Our target is a histidine phosphatase family protein from Candidatus Uhrbacteria: MSKRTVYLVLVRHTQTDHNAEHRYSGAREDVPLNETGLEQARGLANTLGLLRLSFEPVWCSDLIRTQQVGRIIAGLVDRRLVLDPRLREVDIGQMGGLIKNEALARFPEPHFRTSSSDFDFTSIGGESRTQVVARLQACFDQILETYGAPDDENAVFVIVISHGTALRIMLEELGINPPVLHEQGGFQTICYSKEVDND

Our starting binder is a nanobody, numbered sequentially along its chain: QVQLQESGGGLVQPGGSLRLSCAASGRISDDYFASWFRQAPGKEREFVATAFVKFNRIFYADSVQGRFTVSRDNAKNTVYLQMNSLKPEDTAVYYCAIINLNAPLSDLAYWGQGTQVTVSS

Predicted starting complex, target first:
Amino acid sequence: MSKRTVYLVLVRHTQTDHNAEHRYSGAREDVPLNETGLEQARGLANTLGLLRLSFEPVWCSDLIRTQQVGRIIAGLVDRRLVLDPRLREVDIGQMGGLIKNEALARFPEPHFRTSSSDFDFTSIGGESRTQVVARLQACFDQILETYGAPDDENAVFVIVISHGTALRIMLEELGINPPVLHEQGGFQTICYSKEVDND
Amino acid sequence: QVQLQESGGGLVQPGGSLRLSCAASGRISDDYFASWFRQAPGKEREFVATAFVKFNRIFYADSVQGRFTVSRDNAKNTVYLQMNSLKPEDTAVYYCAIINLNAPLSDLAYWGQGTQVTVSS
Repeated sequence: MSKRTVYLVLVRHTQTDHNAEHRYSGAREDVPLNETGLEQARGLANTLGLLRLSFEPVWCSDLIRTQQVGRIIAGLVDRRLVLDPRLREVDIGQMGGLIKNEALARFPEPHFRTSSSDFDFTSIGGESRTQVVARLQACFDQILETYGAPDDENAVFVIVISHGTALRIMLEELGINPPVLHEQGGFQTICYSKEVDND
Repeated sequence: QVQLQESGGGLVQPGGSLRLSCAASGRISDDYFASWFRQAPGKEREFVATAFVKFNRIFYADSVQGRFTVSRDNAKNTVYLQMNSLKPEDTAVYYCAIINLNAPLSDLAYWGQGTQVTVSS
């Protein structure tokens, strides 16, 4: 058994028209960034490029809004882009694509709120909180297994591009205080560690 | 809201040493990179060193590795660049920056005004 550590630079995608319209996207509405979102993505990439860190490949949700951010960042930091559907936003089922007020009126039950600690969209074709955590944890564990170092001081940085609710839920599961990721295009860096088998 | 003030620049002979300081005022978290850049006349700004403060991870440009050292004083909210074995090609304006990865897009990077370092006989 040995400890493995990686620093995850968690990036929430930048603005889409759905964000500007207060409309849910979820995992089913594959909307692109708007012009503001593209400008924001270039700003994020420029900031990361200033650091001149030896980033490993950029890991990214396969939804177009995250891929657009990912291609801009990966291009500027001169790294490969790895697409992984486990990094997608929460699938909110039939609520996807609705204006938020309409969605709340049609689906008034508290478990149809991602702010609920035990949300569950499975009855309307989506995901439960447990399912989202499971897939994000599996993805983070694979990143750790692939790039992890035996101690914190030698750990590398992996940029992970995902979505607001998915990242918030995973941070909560890791016991991390409310993040700054409430805004589109925010960063948060975490130290991800687990004991792993010596193989 | 973060303001940076560099100091410690000056004129020094080849082989000499200088210590630059970057004092931060305002509220900053531990989740930031404290970075040094430099710009010689007619050249683009280049990376010198960065420290990930929360985990004390420090990275240097190849051109300064082994000669420059980054350190910090948490009580004074200050980051230092110790420059030893200085060469004429180290002549530049040196800038510090705070690059905050846990901030809104508008607050990602703060820059100092720069301090001149001149290495000549």

The site on the target includes a helix carrying Gln40, Thr47, Leu50 and Leu51, strands carrying Tyr7, Phe157 and Thr189, and loops around Leu53, Glu153 and Phe187. The nanobody meets it with all three CDR loops and some framework. Every structure and outcome here is computed, and none has been confirmed by experiment.

Each candidate makes several swaps in the best design so far, which we call the template.

## Candidate 1

D31S, I99V, L105Q and L108I together are likely a setback. In the template's CDR3, Ile99 rests on the target's Leu50 and Leu51, Leu105 on Gln40 and Gly185, and Leu108 on Leu44, Thr47 and Phe187. Shrinking, polarizing and reshaping this greasy surface may be too much at once, but the variant has no reliable pose to tell us.

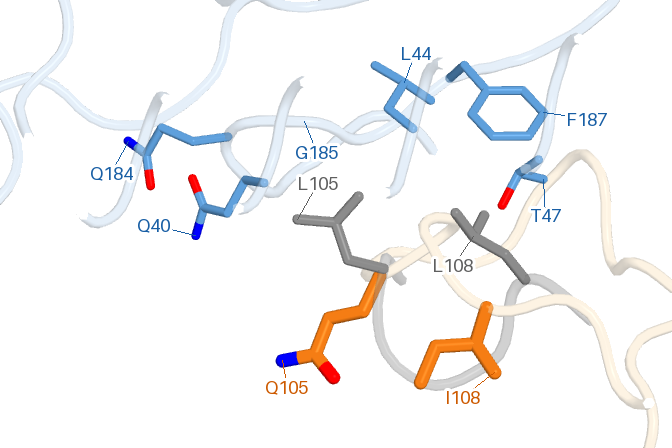
L105Q and L108I near the target's Gln40, Leu44 and Phe187, with old side chains gray, new ones orange and target residues blue. Only one of the repeated predictions is pictured each time, with dashes for its possible hydrogen bonds; the text counts only contacts that most of the models share.

## Candidate 2

Benchmarked against the template, the D31H, T50I, L105I and L108E variant ranks far lower for predicted binding. Again it cannot be placed with confidence. One suspect is the binder's Glu108, which puts a charge where leucine lay against the target's hydrophobic Leu44 and Phe187.

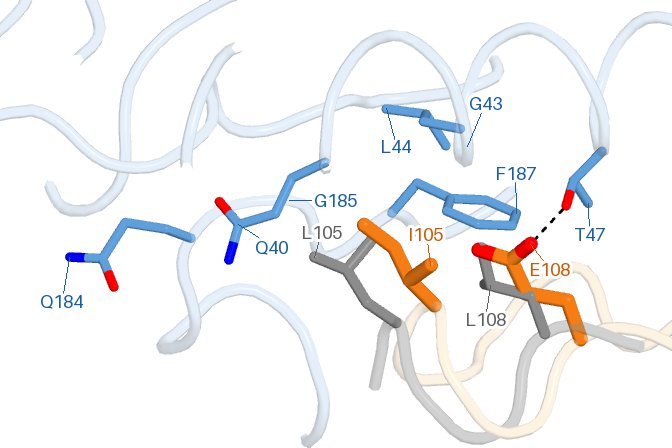
L105I and L108E with the target's Gln40, Leu44, Thr47 and Phe187.

## Candidate 3

D31L and R57P are predicted to make the binder stickier toward the target. In CDR1, Asp31 had no lasting contact, whereas leucine reaches the target's Thr189. In CDR2, proline gives up arginine's hydrogen bond to the target's Glu153 backbone and just grazes Phe157.

Meanwhile, the binder's Leu101 and Ala103 gain backbone hydrogen bonds to the target's Thr189 and Phe187. That suggests a better seated CDR3, though we cannot say which swap is responsible. Both enter the template.

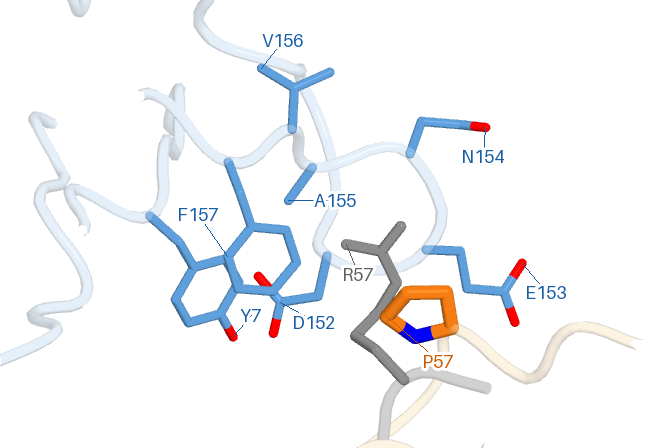
R57P with the target's Glu153, Asn154, Ala155 and Phe157.

## Candidate 4

F33Y, F59Y, L101M and L108P are likely a large setback, and no dependable pose emerges. The binder's Phe33 had been nestled among the target's Leu51, Leu53 and Phe157, where a tyrosine hydroxyl might go unsatisfied. Proline could also distort CDR3. We keep the template.

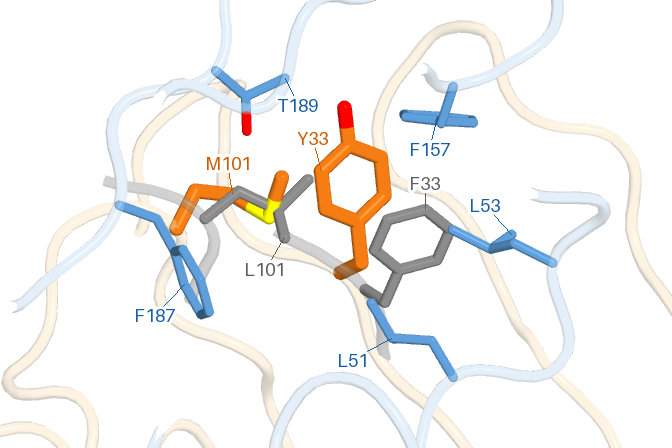
L101M and F33Y, laid onto the earlier design's pose, with the target's Leu51, Phe157 and Thr189.

## Candidate 5

Against the template, the L31N and L108F variant ranks far lower for predicted binding. Its placement is uncertain, so we can only infer: asparagine may lose the packing on the target's Thr189, and phenylalanine may be too bulky beside Thr47 and Phe187.

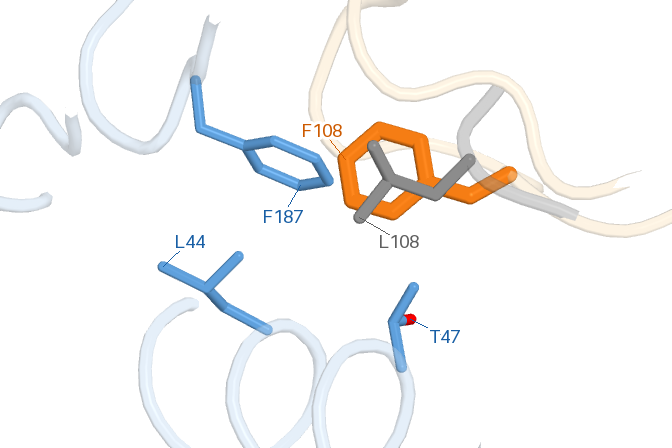
L108F with the target's Leu44, Thr47 and Phe187.

## Candidate 6

F59W and A103S leave the modelled binder much less sticky. The larger ring at 59 contacts the target's Phe157 instead of Leu53, and Ser103 lacks alanine's backbone bond to Phe187. The binder's Leu101 also loses a bond to Thr189, and its Trp111 leaves Leu50. The disturbance seems to spread well beyond the swaps.

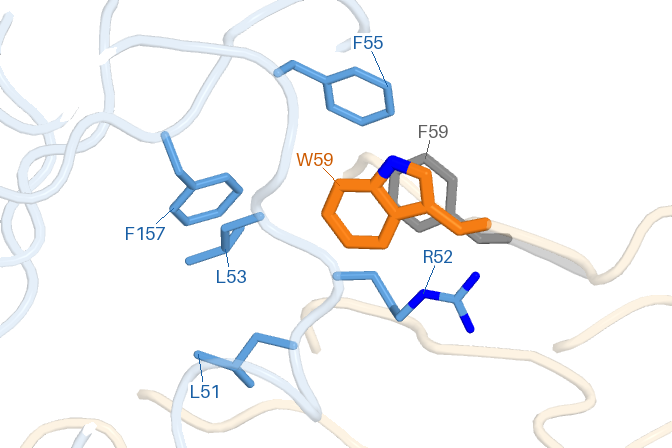
F59W with the target's Leu51, Leu53 and Phe157.

## Candidate 7

F55R and A109V are likely an improvement. The binder's Phe55 was only brushing the target's Asp152. Arginine suits this acidic loop, forming a salt bridge with Asp151, bonding to its backbone and lying against Ala155.

In CDR3, Val109 reaches the target's Thr47 and Leu50, where alanine made no consistent contact. Either gain could matter, and we carry both swaps forward.

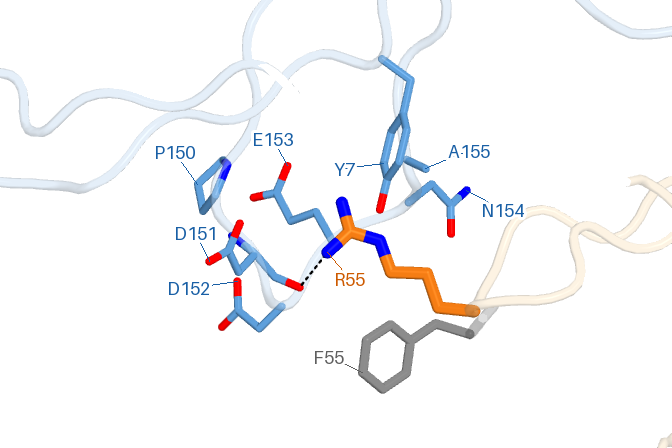
F55R with the target's Asp151, Asp152, Glu153 and Ala155.

## Candidate 8

Benchmarked against the template, the F52W, F59I, N102S and L108T variant ranks higher for predicted binding. Trp52 offers a broader ring to the same target residues, Tyr7, Ala155 and Phe157, while Ile59 only skims Arg52 and Leu53.

Now consider the two new hydroxyls. Ser102 bonds to the target's Thr189 backbone, where asparagine made only glancing contacts. Thr108 bonds to Thr47 while keeping leucine's packing on Phe187, so a small polar group seems welcome here. Elsewhere, the binder's Thr50 gains a bond to the target's Leu51 backbone, and its Leu101 reaches Val9. All four swaps join the template and share the credit.

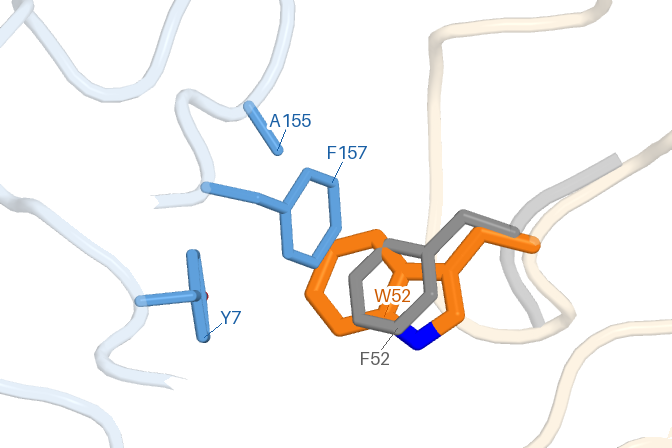
F52W with the target's Tyr7, Ala155 and Phe157.

## Candidate 9

F33N, P57F, I99L and S102I are expected to make the binder far less sticky. There is no trustworthy pose to inspect. Still, Asn33 removes a ring from the target's hydrophobic patch, and Ile102 has no hydroxyl to offer the Thr189 backbone.

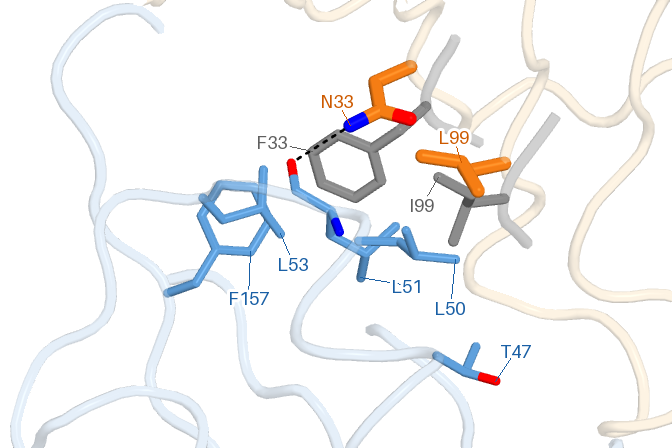
I99L and F33N with the target's Leu50, Leu51, Leu53 and Phe157.

## Candidate 10

F33I and L105I are likely a major setback. Ile33 still touches the target's Leu51 and Leu53 but no longer reaches Phe157. Ile105 keeps Gln40 and Leu44, trading Gly43 for Gly185, and the binder's Thr50 loses its hold on Leu51. Both swaps are hydrophobic, so shape and reach probably matter as well as greasiness.

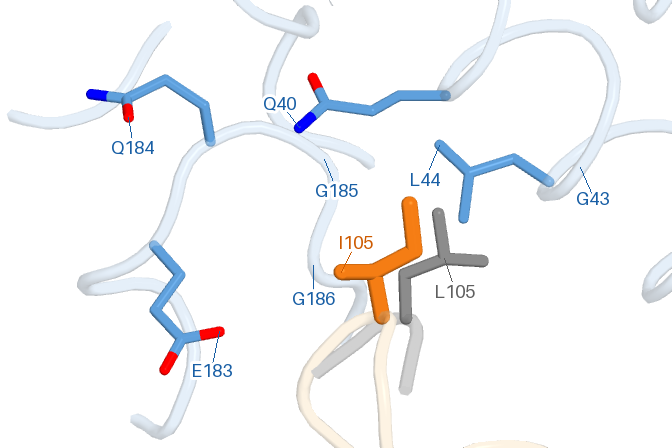
L105I with the target's Gln40, Gly43, Leu44 and Gly185.

## Candidate 11

Compared with the template, the L101F and T108S variant ranks far lower for predicted binding. The binder's Leu101 fits among the target's Val9, Leu48, Leu51 and Phe187 while its backbone bonds to Thr189. Phenylalanine loses that pocket and those bonds, merely resting on Thr189, perhaps because the ring cannot fit. Ser108 keeps a hydroxyl, yet its bond to Thr47 is gone.

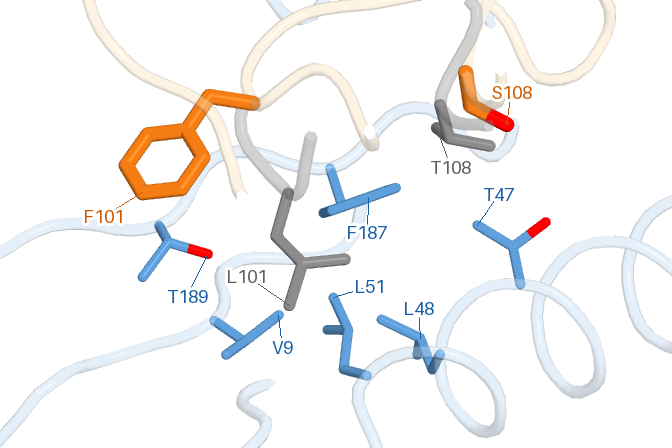
L101F and T108S with the target's Val9, Thr47, Leu48, Leu51 and Phe187.

## Candidate 12

L31Q, P57S, L101Q and V109Q make for a much less sticky binder in the prediction, and the pose shifts. Gln101 hydrogen-bonds to the target's Thr189 but abandons Val9, Leu48 and Leu51. Gln109 bonds to Thr47, while the binder's Arg55 loses its bond to the Asp151 backbone. New polar contacts apparently cannot make up for what is lost.

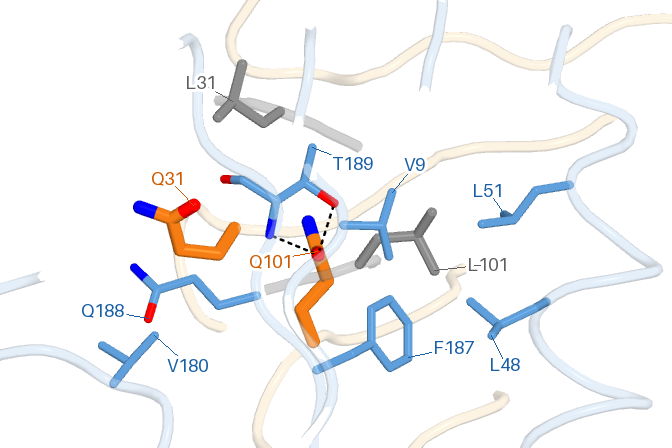
L101Q and L31Q with the target's Val9, Leu51, Val180 and Thr189.

## Candidate 13

K54T, P57F, L101S and A103G are likely a substantial setback. Ser101 and Gly103 preserve the backbone bonds to the target's Thr189 and Phe187, but serine leaves the hydrophobic pocket unfilled. Phe57 also moves from the target's Asn154 and Ala155 to Leu53 and Phe157. Backbone pairing alone does not seem to be enough.

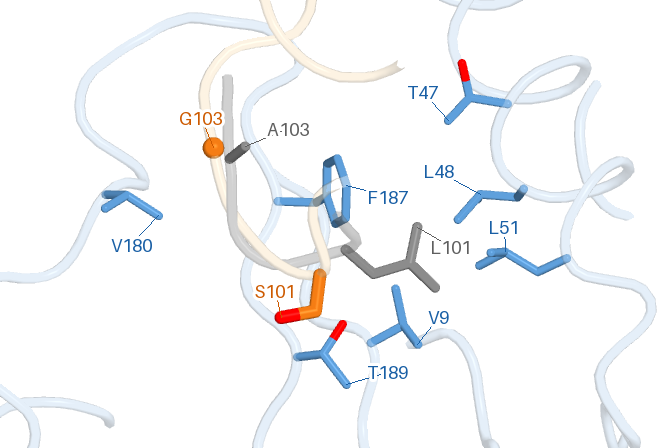
L101S and A103G with the target's Val9, Leu48, Phe187 and Thr189.

## Candidate 14

Benchmarked against the template, the R55Y and P57L variant ranks lower for predicted binding. Arg55 had been bonding to the backbone of the target's Asp151 and Glu153, whereas tyrosine rests on Tyr7. Leu57 touches Phe157 in place of Asn154 and Ala155, and the binder's Asn56 stops packing on Asn154. CDR2 appears to loosen its grip on the acidic loop.

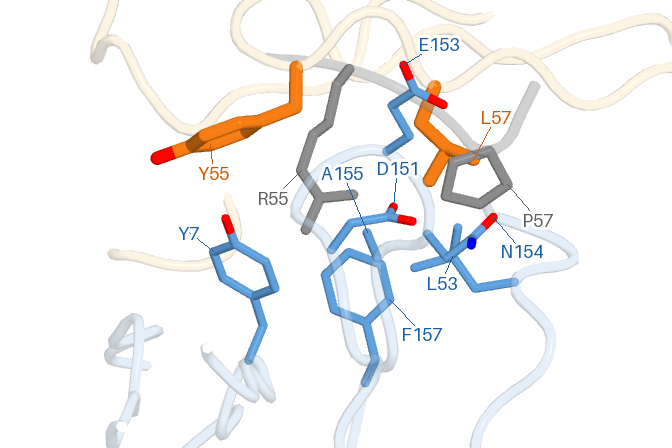
R55Y and P57L with the target's Tyr7, Asp151, Glu153 and Phe157.

## Candidate 15

L31S, F33Y, I59L and L101R are predicted to leave the binder far less sticky, with no credible pose. Arg101 would bring a large, charged group to a hydrophobic pocket, and Tyr33 again adds a hydroxyl beside the target's leucines. Either is a plausible cause.

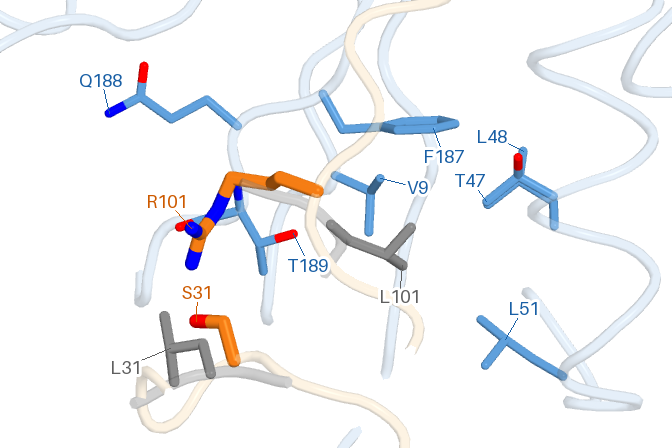
L101R and L31S, laid onto the earlier design's pose, with the target's Val9, Leu48, Leu51 and Thr189.

## Candidate 16

R55K, S102F, L105I and T108D are likely a large setback. Lys55 keeps the bond to the target's Asp151 backbone but not to Glu153. Phe102 replaces a hydrogen bond to Thr189 with simple packing, Ile105 leaves Gln40 and Gly43, and Asp108 bonds to Thr47 but loses Phe187. These partial losses may add up, and the template stands.

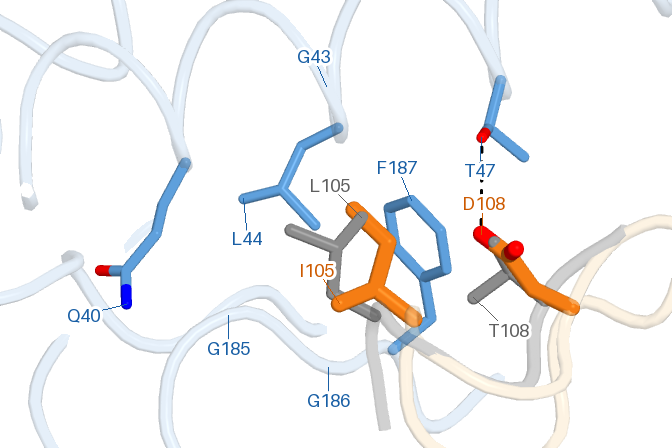
L105I and T108D with the target's Gln40, Leu44, Thr47 and Phe187.

## What the target wants

Our best design is candidate 8, which carries D31L, F52W, F55R, R57P, F59I, N102S, L108T and A109V. It ranks far above the start for predicted binding, with a confidently modelled interface.

Here is its sequence: QVQLQESGGGLVQPGGSLRLSCAASGRISDLYFASWFRQAPGKEREFVATAWVKRNPIIYADSVQGRFTVSRDNAKNTVYLQMNSLKPEDTAVYYCAIINLSAPLSDTVYWGQGTQVTVSS

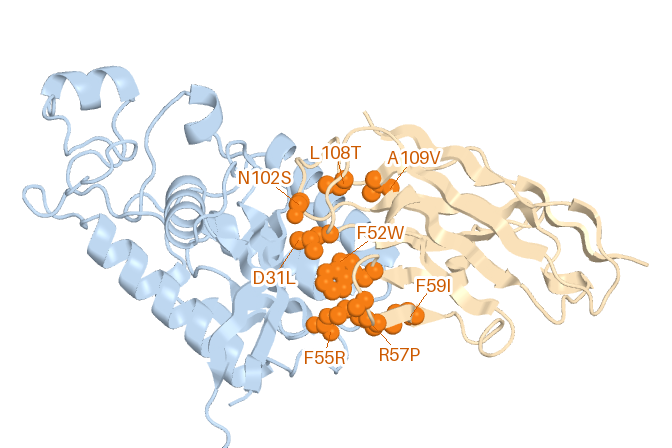
The whole final complex, with the target pale blue, the binder pale orange and side chains that differ from the start as orange spheres.

No swap was tested alone, so our lessons are inferences. The predictions favor a closely fitted hydrophobic core: the binder's Phe33 against the target's Leu51, Leu53 and Phe157, and its Leu101 in the pocket by Val9 and Leu48. The binder's Ile99, Leu105, Val109, Phe37 and Trp111 cover the target's helix, while its Trp52 spans Tyr7, Ala155 and Phe157.

Around that core, they favor well-placed hydrogen bonds. The binder's backbone at 101 and 103 pairs with the target's Thr189 and Phe187, and small hydroxyl side chains at 50, 102 and 108 bond to Leu51, Thr189 and Thr47. Arginine at 55 and a compact proline at 57 suit the target's loop from Asp151 to Ala155.

What should we avoid? The predictions disfavor every candidate that replaces the binder's Phe33, Ile99, Leu101 or Leu105, even conservatively, and those that put a ring or a charge at 108 or a bulky hydrophobe at 102. They favor keeping the core's shape and adding polar contacts where the target offers a partner.